The target is a NIPSNAP family protein from an Acidimicrobiia bacterium.

Target sequence: MAFYEYRRYQVVHGRMEELKDRFAEATIPMWKKAGIEPVAFFEPRIGDPNVLHYLLKWDDLGRREEIWEAFRVNPEWAAARKKSEENGPLLEGMTNEIWVPTDFSPMG

Starting binder, a nanobody numbered sequentially along its chain: QVQLVESGGGLVQAGGSLRLSCAASGIAFSSVTMAWYRQDPGKQRALVARIGRSGFTNYDDSVKGRFTISRDNAKNTVHLQMNSLKPEDTAVYYCNAKIRKTGVEYWGQGTQVTVSS

Here is the predicted structure of the unmutated complex.
Amino acid sequence: MAFYEYRRYQVVHGRMEELKDRFAEATIPMWKKAGIEPVAFFEPRIGDPNVLHYLLKWDDLGRREEIWEAFRVNPEWAAARKKSEENGPLLEGMTNEIWVPTDFSPMG
Amino acid sequence: QVQLVESGGGLVQAGGSLRLSCAASGIAFSSVTMAWYRQDPGKQRALVARIGRSGFTNYDDSVKGRFTISRDNAKNTVHLQMNSLKPEDTAVYYCNAKIRKTGVEYWGQGTQVTVSS
């Protein structure tokens, strides 16, 4: 049974391109090595232009806890975060939810 | 027209160093991901190192700690510093530029690197 983690990043005004660069160039490659499976990333065409929405996929929530614990202390990730945020944070905040697919969802 | 021109290849003894350079023209250099690929006879091109427009790097495990990719956006160049070269590093090396938004890629003609034992 798949679980999907929805994440909503509130991005500091003017810093969306820096955040997208960090995702594409550092975060996603590191996530894939760590066993974090990104599904999709969206920015609104209509809505709050400073929000990034994305989904991760998990097969097991216990395994999710282990993977995040290890990733949080990863020195390569710490270095990337420090580099990208040397002139201040990229994010004002983040919220998340864990979703389960409905039986009629094409994405299961 | 987009052109990528590699230079700096050649013959070197094992343990030696080479610096590959790639000069880009006809492209918005600050907006592309730059990379070096290698090709062995009969095989597909394989990523060696990548550097994004913001300077984050990614390396194949076999070259980590020995090779360093860098870019100079003012001169529209990307470099690959290759240290502690081994005979297995022998290959044709290609410069690559990729526009992230469209996925369009451009390739250089390649430069031969030969490492003798």
């Amino acid at each position: 049974m798949a679980f999907y983690e929805y994440r909503r990043y509130q991005v500091v005004h003017g810093r969306m391109e820096e955040l997208k660069d960090r995702f594409a160039e550092a975060t996603i490659p590191m996530w894939k090595k760590a066993g974090i499976e990104p599904v999709a990333f969206f920015e609104p065409r209509i809505g709050d232009p400073n929000v990034l929405h994305y989904l991760l996929k998990w097969d097991d929530l216990g395994r999710r806890e282990e993977i995040w614990e290890a990733f949080r202390v990863n020195p390569e990730w710490a270095a990337a975060r420090k580099k990208s945020e040397e002139n201040g944070p990229l994010l004002e905040g983040m919220t998340n939810e864990i979703w389960v697919p409905t039986d009629f969802s094409p994405m299961g | 027209q987009v052109q990528l021109v590699e230079s700096g290849g050649g013959l070197v003894q094992a343990g030696g160093s080479l610096r590959l350079s790639c000069a880009a023209s006809g492209i918005a250099f600050s907006s592309v991901t730059m990379a070096w690929y290698r090709q062995d006879p009969g095989k597909q091109r394989a990523l060696v190192a990548r550097i994004g427009r913001s300077g984050f790097t990614n390396y194949d495990d076999s070259v980590k700690g020995r090779f360093t990719i860098s870019r100079d956006n003012a001169k529209n160049t990307v470099h690959l510093q290759m240290n502690s070269l081994k005979p297995e590093d022998t290959a044709v090396y290609y410069c690559n530029a990729k526009i992230r938004k469209t996925g369009v890629e451009y390739w250089g003609q390649g430069t031969q690197v030969t490492v003798s034992s």

All structures and binding outcomes here are computed predictions, with no measured affinities behind them.

## Step 1: F56L

The change F56L, in the binder's CDR2 loop, makes the modelled interaction much weaker. Phe56 lies against target Arg22, Glu25, Ala26, Ala80 and Lys83, and its backbone hydrogen-bonds to Glu25. With leucine, the binder has no reliable placement. Leucine is also hydrophobic, so this patch probably needs the broad, flat face of a ring. The starting design remains the incumbent.

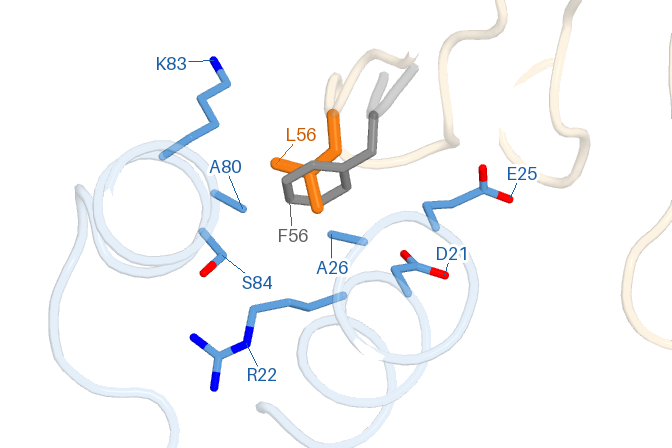
F56L, with the old side chain in gray, the new one in orange, and target residues including Arg22, Glu25 and Lys83 in blue. Only one of the repeated predictions is pictured each time, with dashes for its possible hydrogen bonds; only those that persist from model to model count as bonds in the text.

## Step 2: R53H

R53H, also in CDR2, is predicted to impair binding severely. Arg53 forms salt bridges with target Glu17 and Asp21, while the histidine variant yields no dependable complex. Histidine is shorter and mostly uncharged at neutral pH, which likely makes it a poor partner for these carboxylates. The change is dropped.

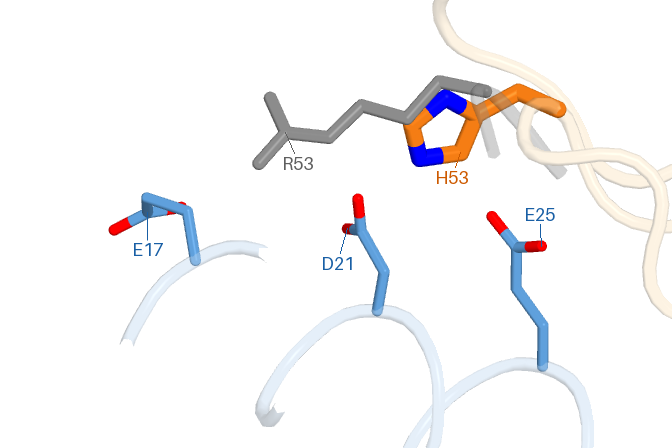
R53H beside target Glu17, Asp21 and Glu25.

## Step 3: R53K

With R53K, the modelled interaction gets stronger. Lys53 keeps the salt bridge to target Asp21 and the backbone hydrogen bond to Glu25, but gives up arginine's bridge to Glu17. Taken with the histidine result, this suggests that the position needs a positive charge able to reach Asp21. The contacts do not explain why lysine outdoes arginine. The variant becomes the incumbent.

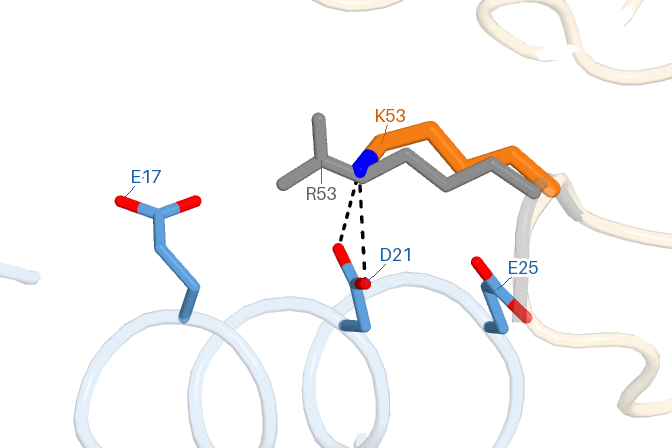
R53K with target Glu17, Asp21 and Glu25.

## Step 4: F56Y

F56Y leaves predicted binding about the same. The tyrosine ring covers much of the same target patch, gaining Asp21 and losing Ala80, but the binder shifts and the backbone hydrogen bond moves from target Glu25 to Asp21. Binder Thr33 and Arg50 now engage Glu25, while Lys53 loses its salt bridge and backbone bond, and Ser54 its bond to Asp21. These gains and losses appear to cancel, and the incumbent keeps Phe56.

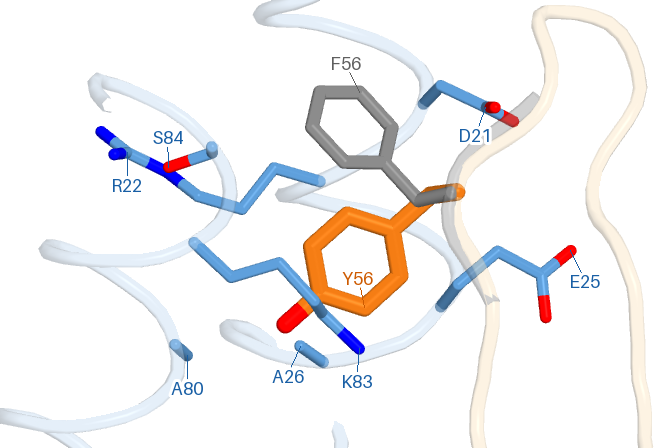
F56Y, with the old binder laid onto the new pose, among target residues including Asp21, Glu25 and Lys83.

## Step 5: R100S

In CDR3, R100S greatly weakens the modelled interaction. The incumbent's Arg100 pairs with target Asp21 and Glu25 and rests against Ala24, whereas serine makes no lasting contact. A long, positive side chain can reach both acids along this helix, and serine presumably lacks both the length and the charge. Arg100 stays.

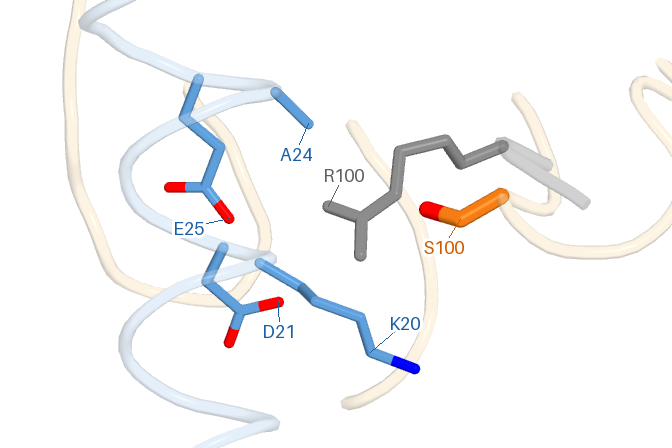
R100S near target Lys20, Asp21, Ala24 and Glu25.

## Step 6: F56I

F56I is predicted to impair binding sharply. In the incumbent, Phe56 spans two helical stretches of the target, one around Glu25 and the other around Lys83. With isoleucine, no convincing bound arrangement emerges. The result echoes leucine and supports the inference that a branched aliphatic group cannot stand in for the ring. The incumbent is unchanged.

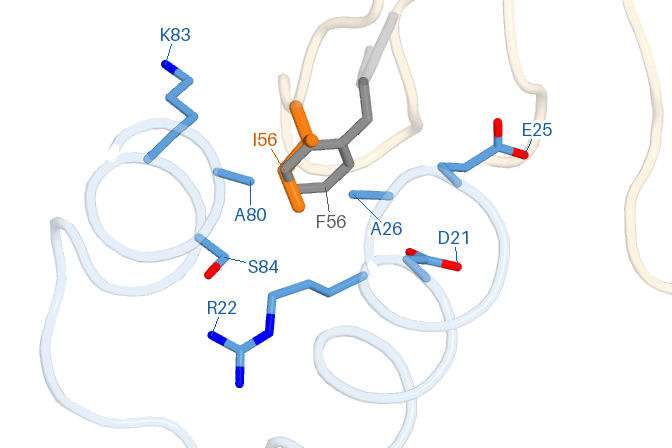
F56I among target residues including Arg22, Ala26, Ala80 and Lys83.

## Step 7: G55N

After G55N, the modelled interaction is essentially unchanged. Gly55, in CDR2, only grazes target Glu25 and Lys83, and asparagine does the same. There seems to be room for this side chain, but its amide finds no steady partner. The change is not carried forward.

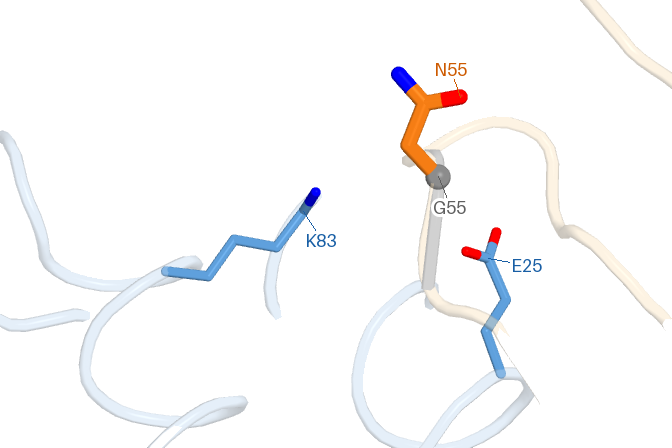
G55N beside target Glu25 and Lys83.

## Step 8: G52L/R100K

Together, G52L/R100K make the modelled interaction much weaker. In the incumbent, Gly52 of CDR2 sits at the edge of target Glu25, and Arg100 bridges to Asp21 and Glu25. The variant cannot be placed with confidence. Leucine may crowd the space that glycine leaves open, or lysine may span the two acids less well than arginine's forked tip. The effects cannot be separated, and neither change is kept.

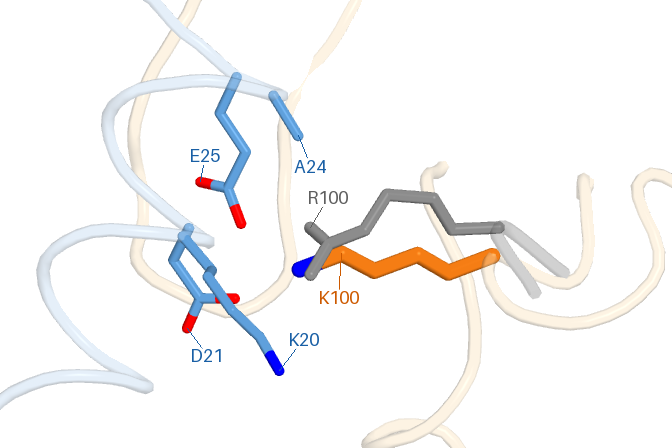
R100K, with the variant laid onto the earlier design's pose, near target Asp21, Ala24 and Glu25.

## Step 9: R50P/S54F

The CDR2 pair R50P/S54F is predicted to impair binding heavily. Binder Arg50 only brushes target Pro29, while Ser54 sits against Asp21 and hydrogen-bonds to it. The variant has no well-defined binding mode. Proline could distort the strand leading into the loop, and phenylalanine could be too bulky beside Asp21, so either may be responsible. Both are discarded.

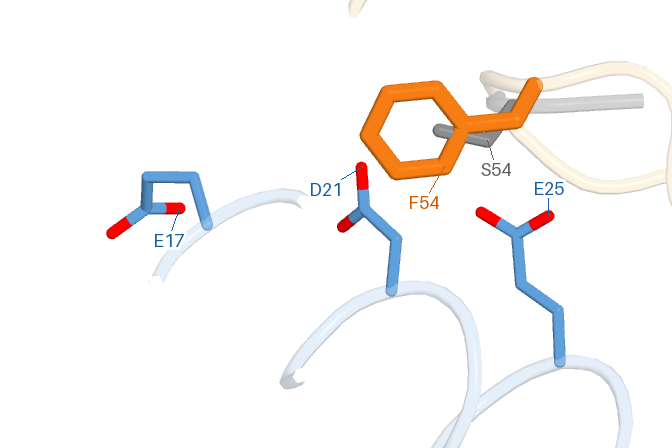
S54F, with the variant laid onto the earlier design's pose, near target Glu17, Asp21 and Glu25.

## Step 10: S54A

S54A is predicted to improve binding. Alanine loses serine's hydrogen bond to target Asp21, yet still nestles against that residue and keeps the backbone bond to Glu25. A hydroxyl must shed water to bond across an interface, and this one perhaps does not repay the cost. The new incumbent carries R53K/S54A.

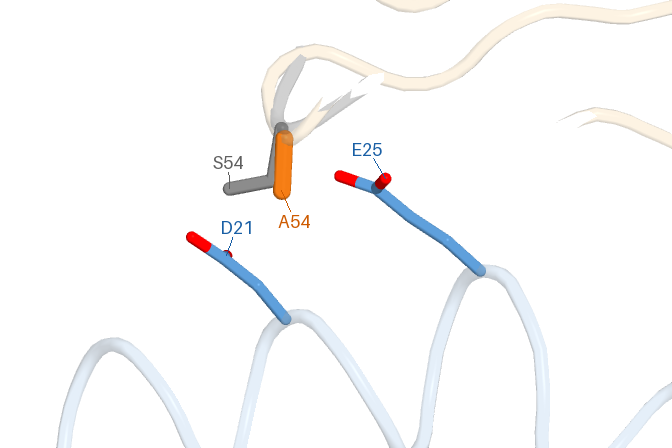
S54A next to target Asp21 and Glu25.

## Step 11: K53R/F56A

The modelled interaction gets far weaker with K53R/F56A. The incumbent's Lys53 pairs with target Asp21, and its Phe56 covers the patch around target Ala26 and Ala80. No trustworthy complex remains after the changes. Arginine at 53 supports an interface in the starting design, so loss of the ring is the likelier main cause, although this step does not isolate it. The incumbent stands.

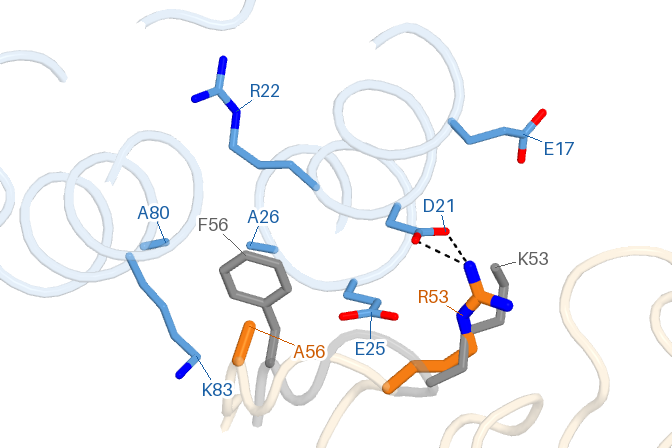
K53R/F56A with target residues including Glu17, Asp21, Glu25 and Lys83.

## Step 12: A54Q/N58A

A54Q/N58A, both in CDR2, is predicted to impair binding greatly. Gln54 gains a hydrogen bond to target Asp21 and presses on Glu25. Ala58 loses asparagine's bond to the Glu25 backbone and its contact with target Pro29. Binder Arg50 picks up a bond to that backbone, but the main chain of Gly55 and Phe56 lets go of Glu25. The loop's grip on Glu25 thus seems to be disturbed, by one change or both, and neither is retained.

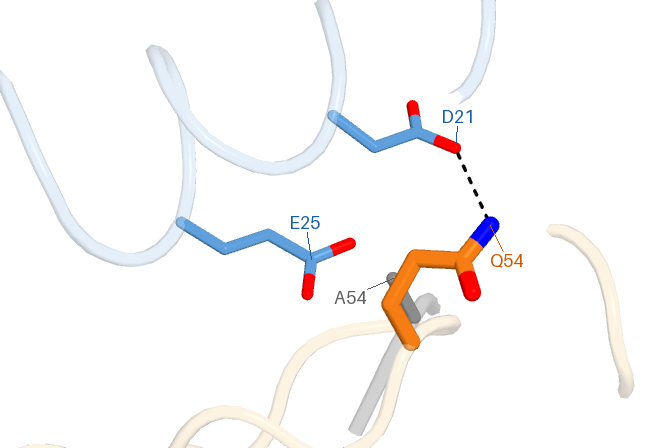
A54Q beside target Asp21 and Glu25.

## Step 13: F56Y/R100N

With F56Y/R100N, the modelled interaction gets weaker. Tyr56 reproduces phenylalanine's contacts, and binder Ala54 gains a backbone hydrogen bond to target Lys83. Asn100, however, keeps neither arginine's salt bridge to target Asp21 nor its contact with Ala24. Steps 4 and 5 point to the missing arginine as the probable cost. The pair is set aside.

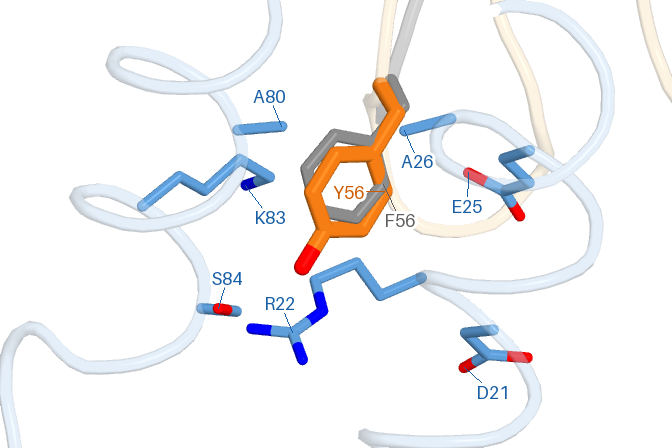
F56Y among target residues including Arg22, Glu25, Ala80 and Lys83.

## Step 14: G52T/F56W

G52T/F56W weakens the modelled interaction by a wide margin. Thr52 hydrogen-bonds to target Asp21, and Trp56 extends the ring's contacts to target Asp21 and Ser84. Binder Arg50 and Ala54 also find new partners. Against this, Lys53 loses its salt bridge to Asp21, and positions 53 and 56 lose their backbone bonds to target Glu25. Added bulk at either site may push the loop out of register, which new contacts apparently cannot offset. The incumbent holds.

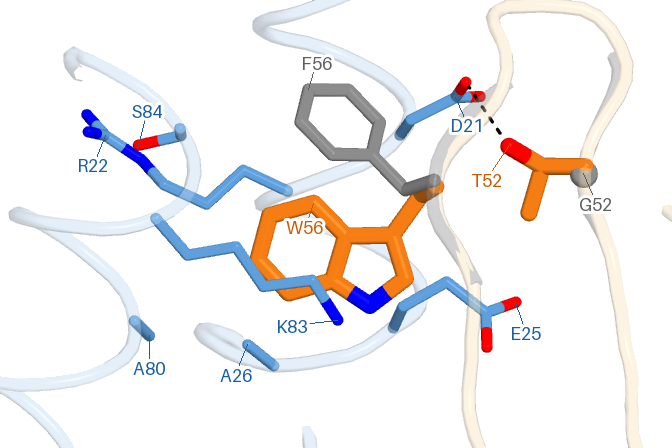
G52T/F56W, with the old binder laid onto the new pose, near target residues including Asp21, Glu25 and Ser84.

## Step 15: A54V

A54V is predicted to impair binding severely. Valine retains alanine's contact with target Asp21 and the backbone bond to Glu25, and it also leans on Glu25, so no lost contact explains the result. Its branched side chain may crowd these acids or screen them from water. A need for a small residue would also fit the phenylalanine and glutamine variants. Ala54 stays.

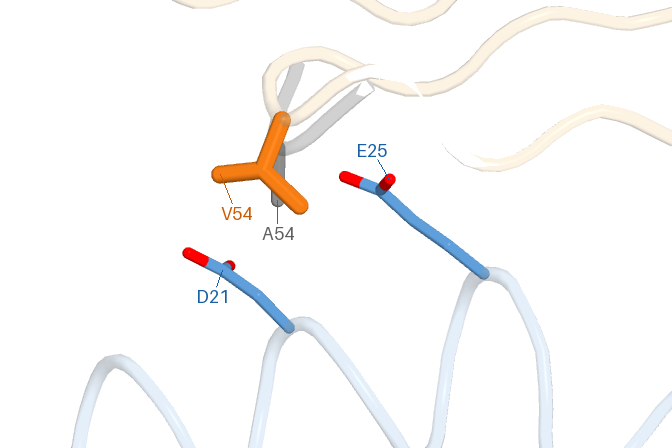
A54V with target Asp21 and Glu25.

## Step 16: N58L

Predicted binding holds roughly level with N58L. Asn58 hydrogen-bonds to the backbone of target Glu25 and lies against Pro29, whereas leucine merely skims Pro29. That bond therefore looks dispensable. This casts suspicion on Gln54 in step 12, although alanine at 58 need not behave like leucine. The incumbent keeps Asn58.

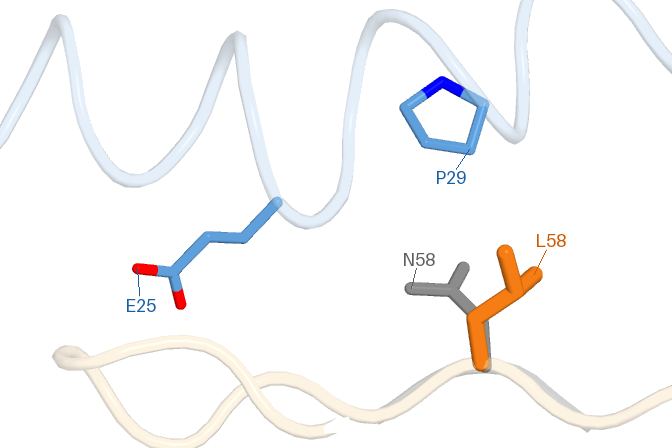
N58L near target Glu25 and Pro29.

## Step 17: G52Y

G52Y makes the modelled interaction much weaker. Gly52 makes only glancing contact with target Glu25, yet with tyrosine the binder finds no reliable position. This single change agrees with the paired changes that put leucine or threonine here. Glycine probably matters for the space it leaves or the backbone shape it allows, and it is retained.

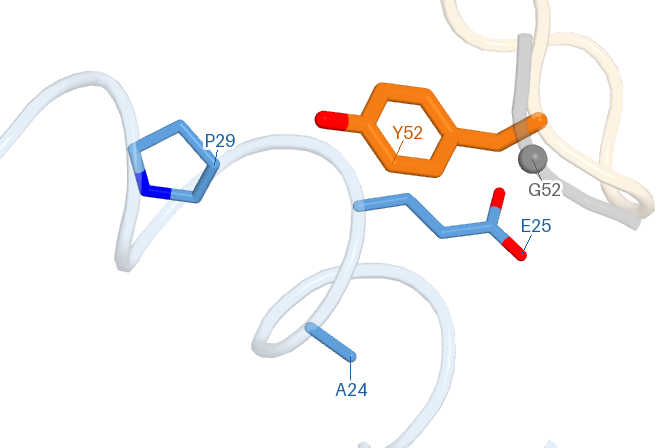
G52Y beside target Ala24, Glu25 and Pro29.

## Step 18: T33D/F56Y

T33D/F56Y is predicted to improve binding. Tyr56 preserves phenylalanine's packing and its backbone bond to target Glu25, and binder Arg100 now also rests against Glu25. In CDR1, Thr33 has no persistent target contact, while Asp33 brings a negative charge close to Glu25, which would ordinarily be unfavorable. The contacts do not clearly explain the gain. F56Y alone makes little difference in step 4, but on an earlier incumbent, so neither change can take sole credit. Both are carried forward.

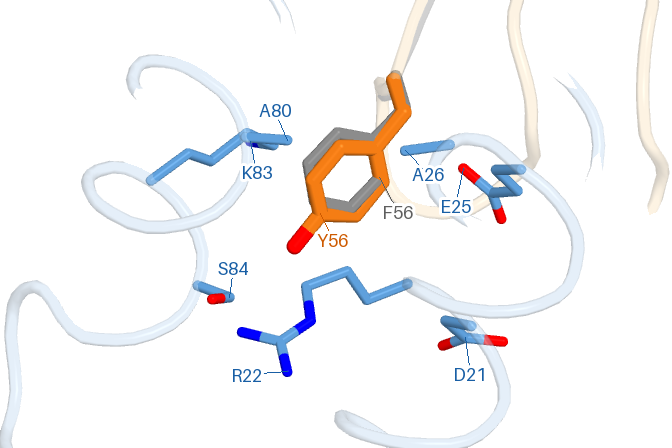
F56Y with target residues including Arg22, Glu25, Ala26 and Lys83.

## The resulting design

The best design overall carries T33D/R53K/S54A/F56Y. Its interface is modelled with confidence, and its predicted binding is far stronger than that of the starting nanobody.

Final sequence: QVQLVESGGGLVQAGGSLRLSCAASGIAFSSVDMAWYRQDPGKQRALVARIGKAGYTNYDDSVKGRFTISRDNAKNTVHLQMNSLKPEDTAVYYCNAKIRKTGVEYWGQGTQVTVSS

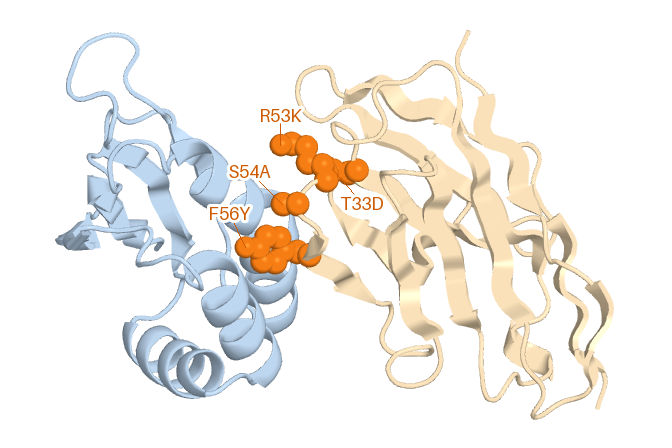
The whole final complex, with the target in pale blue, the binder in pale orange, and side chains that differ from the start as orange spheres.

## What the target wants from a binder

The predictions favor a binder that fits CDR2 closely against the target helix bearing Asp21 and Glu25. The backbone of binder residues 53 to 56 hydrogen-bonds to Glu25, while long, positive side chains meet the acids: lysine at 53 for Asp21, and arginine at 100 for both. Position 56 needs a phenylalanine or tyrosine ring to lie across target Arg22, Glu25, Ala26, Ala80 and Lys83. Its neighbors do best when small, with glycine at 52 and alanine at 54.

There is some freedom at binder positions 55 and 58, which tolerate asparagine and leucine respectively. Asp33 is favored in company with Tyr56, for reasons that remain unclear. Binder Tyr59 and Asp61 also meet target Lys33, and binder Lys64 pairs with target Glu76, but their importance is untested.

The predictions argue against aliphatic residues at 56, histidine at 53, short neutral residues at 100, and added bulk at 52 or 54. Extra contacts bring no predicted gain here when they come at the expense of the loop's backbone bonds to Glu25.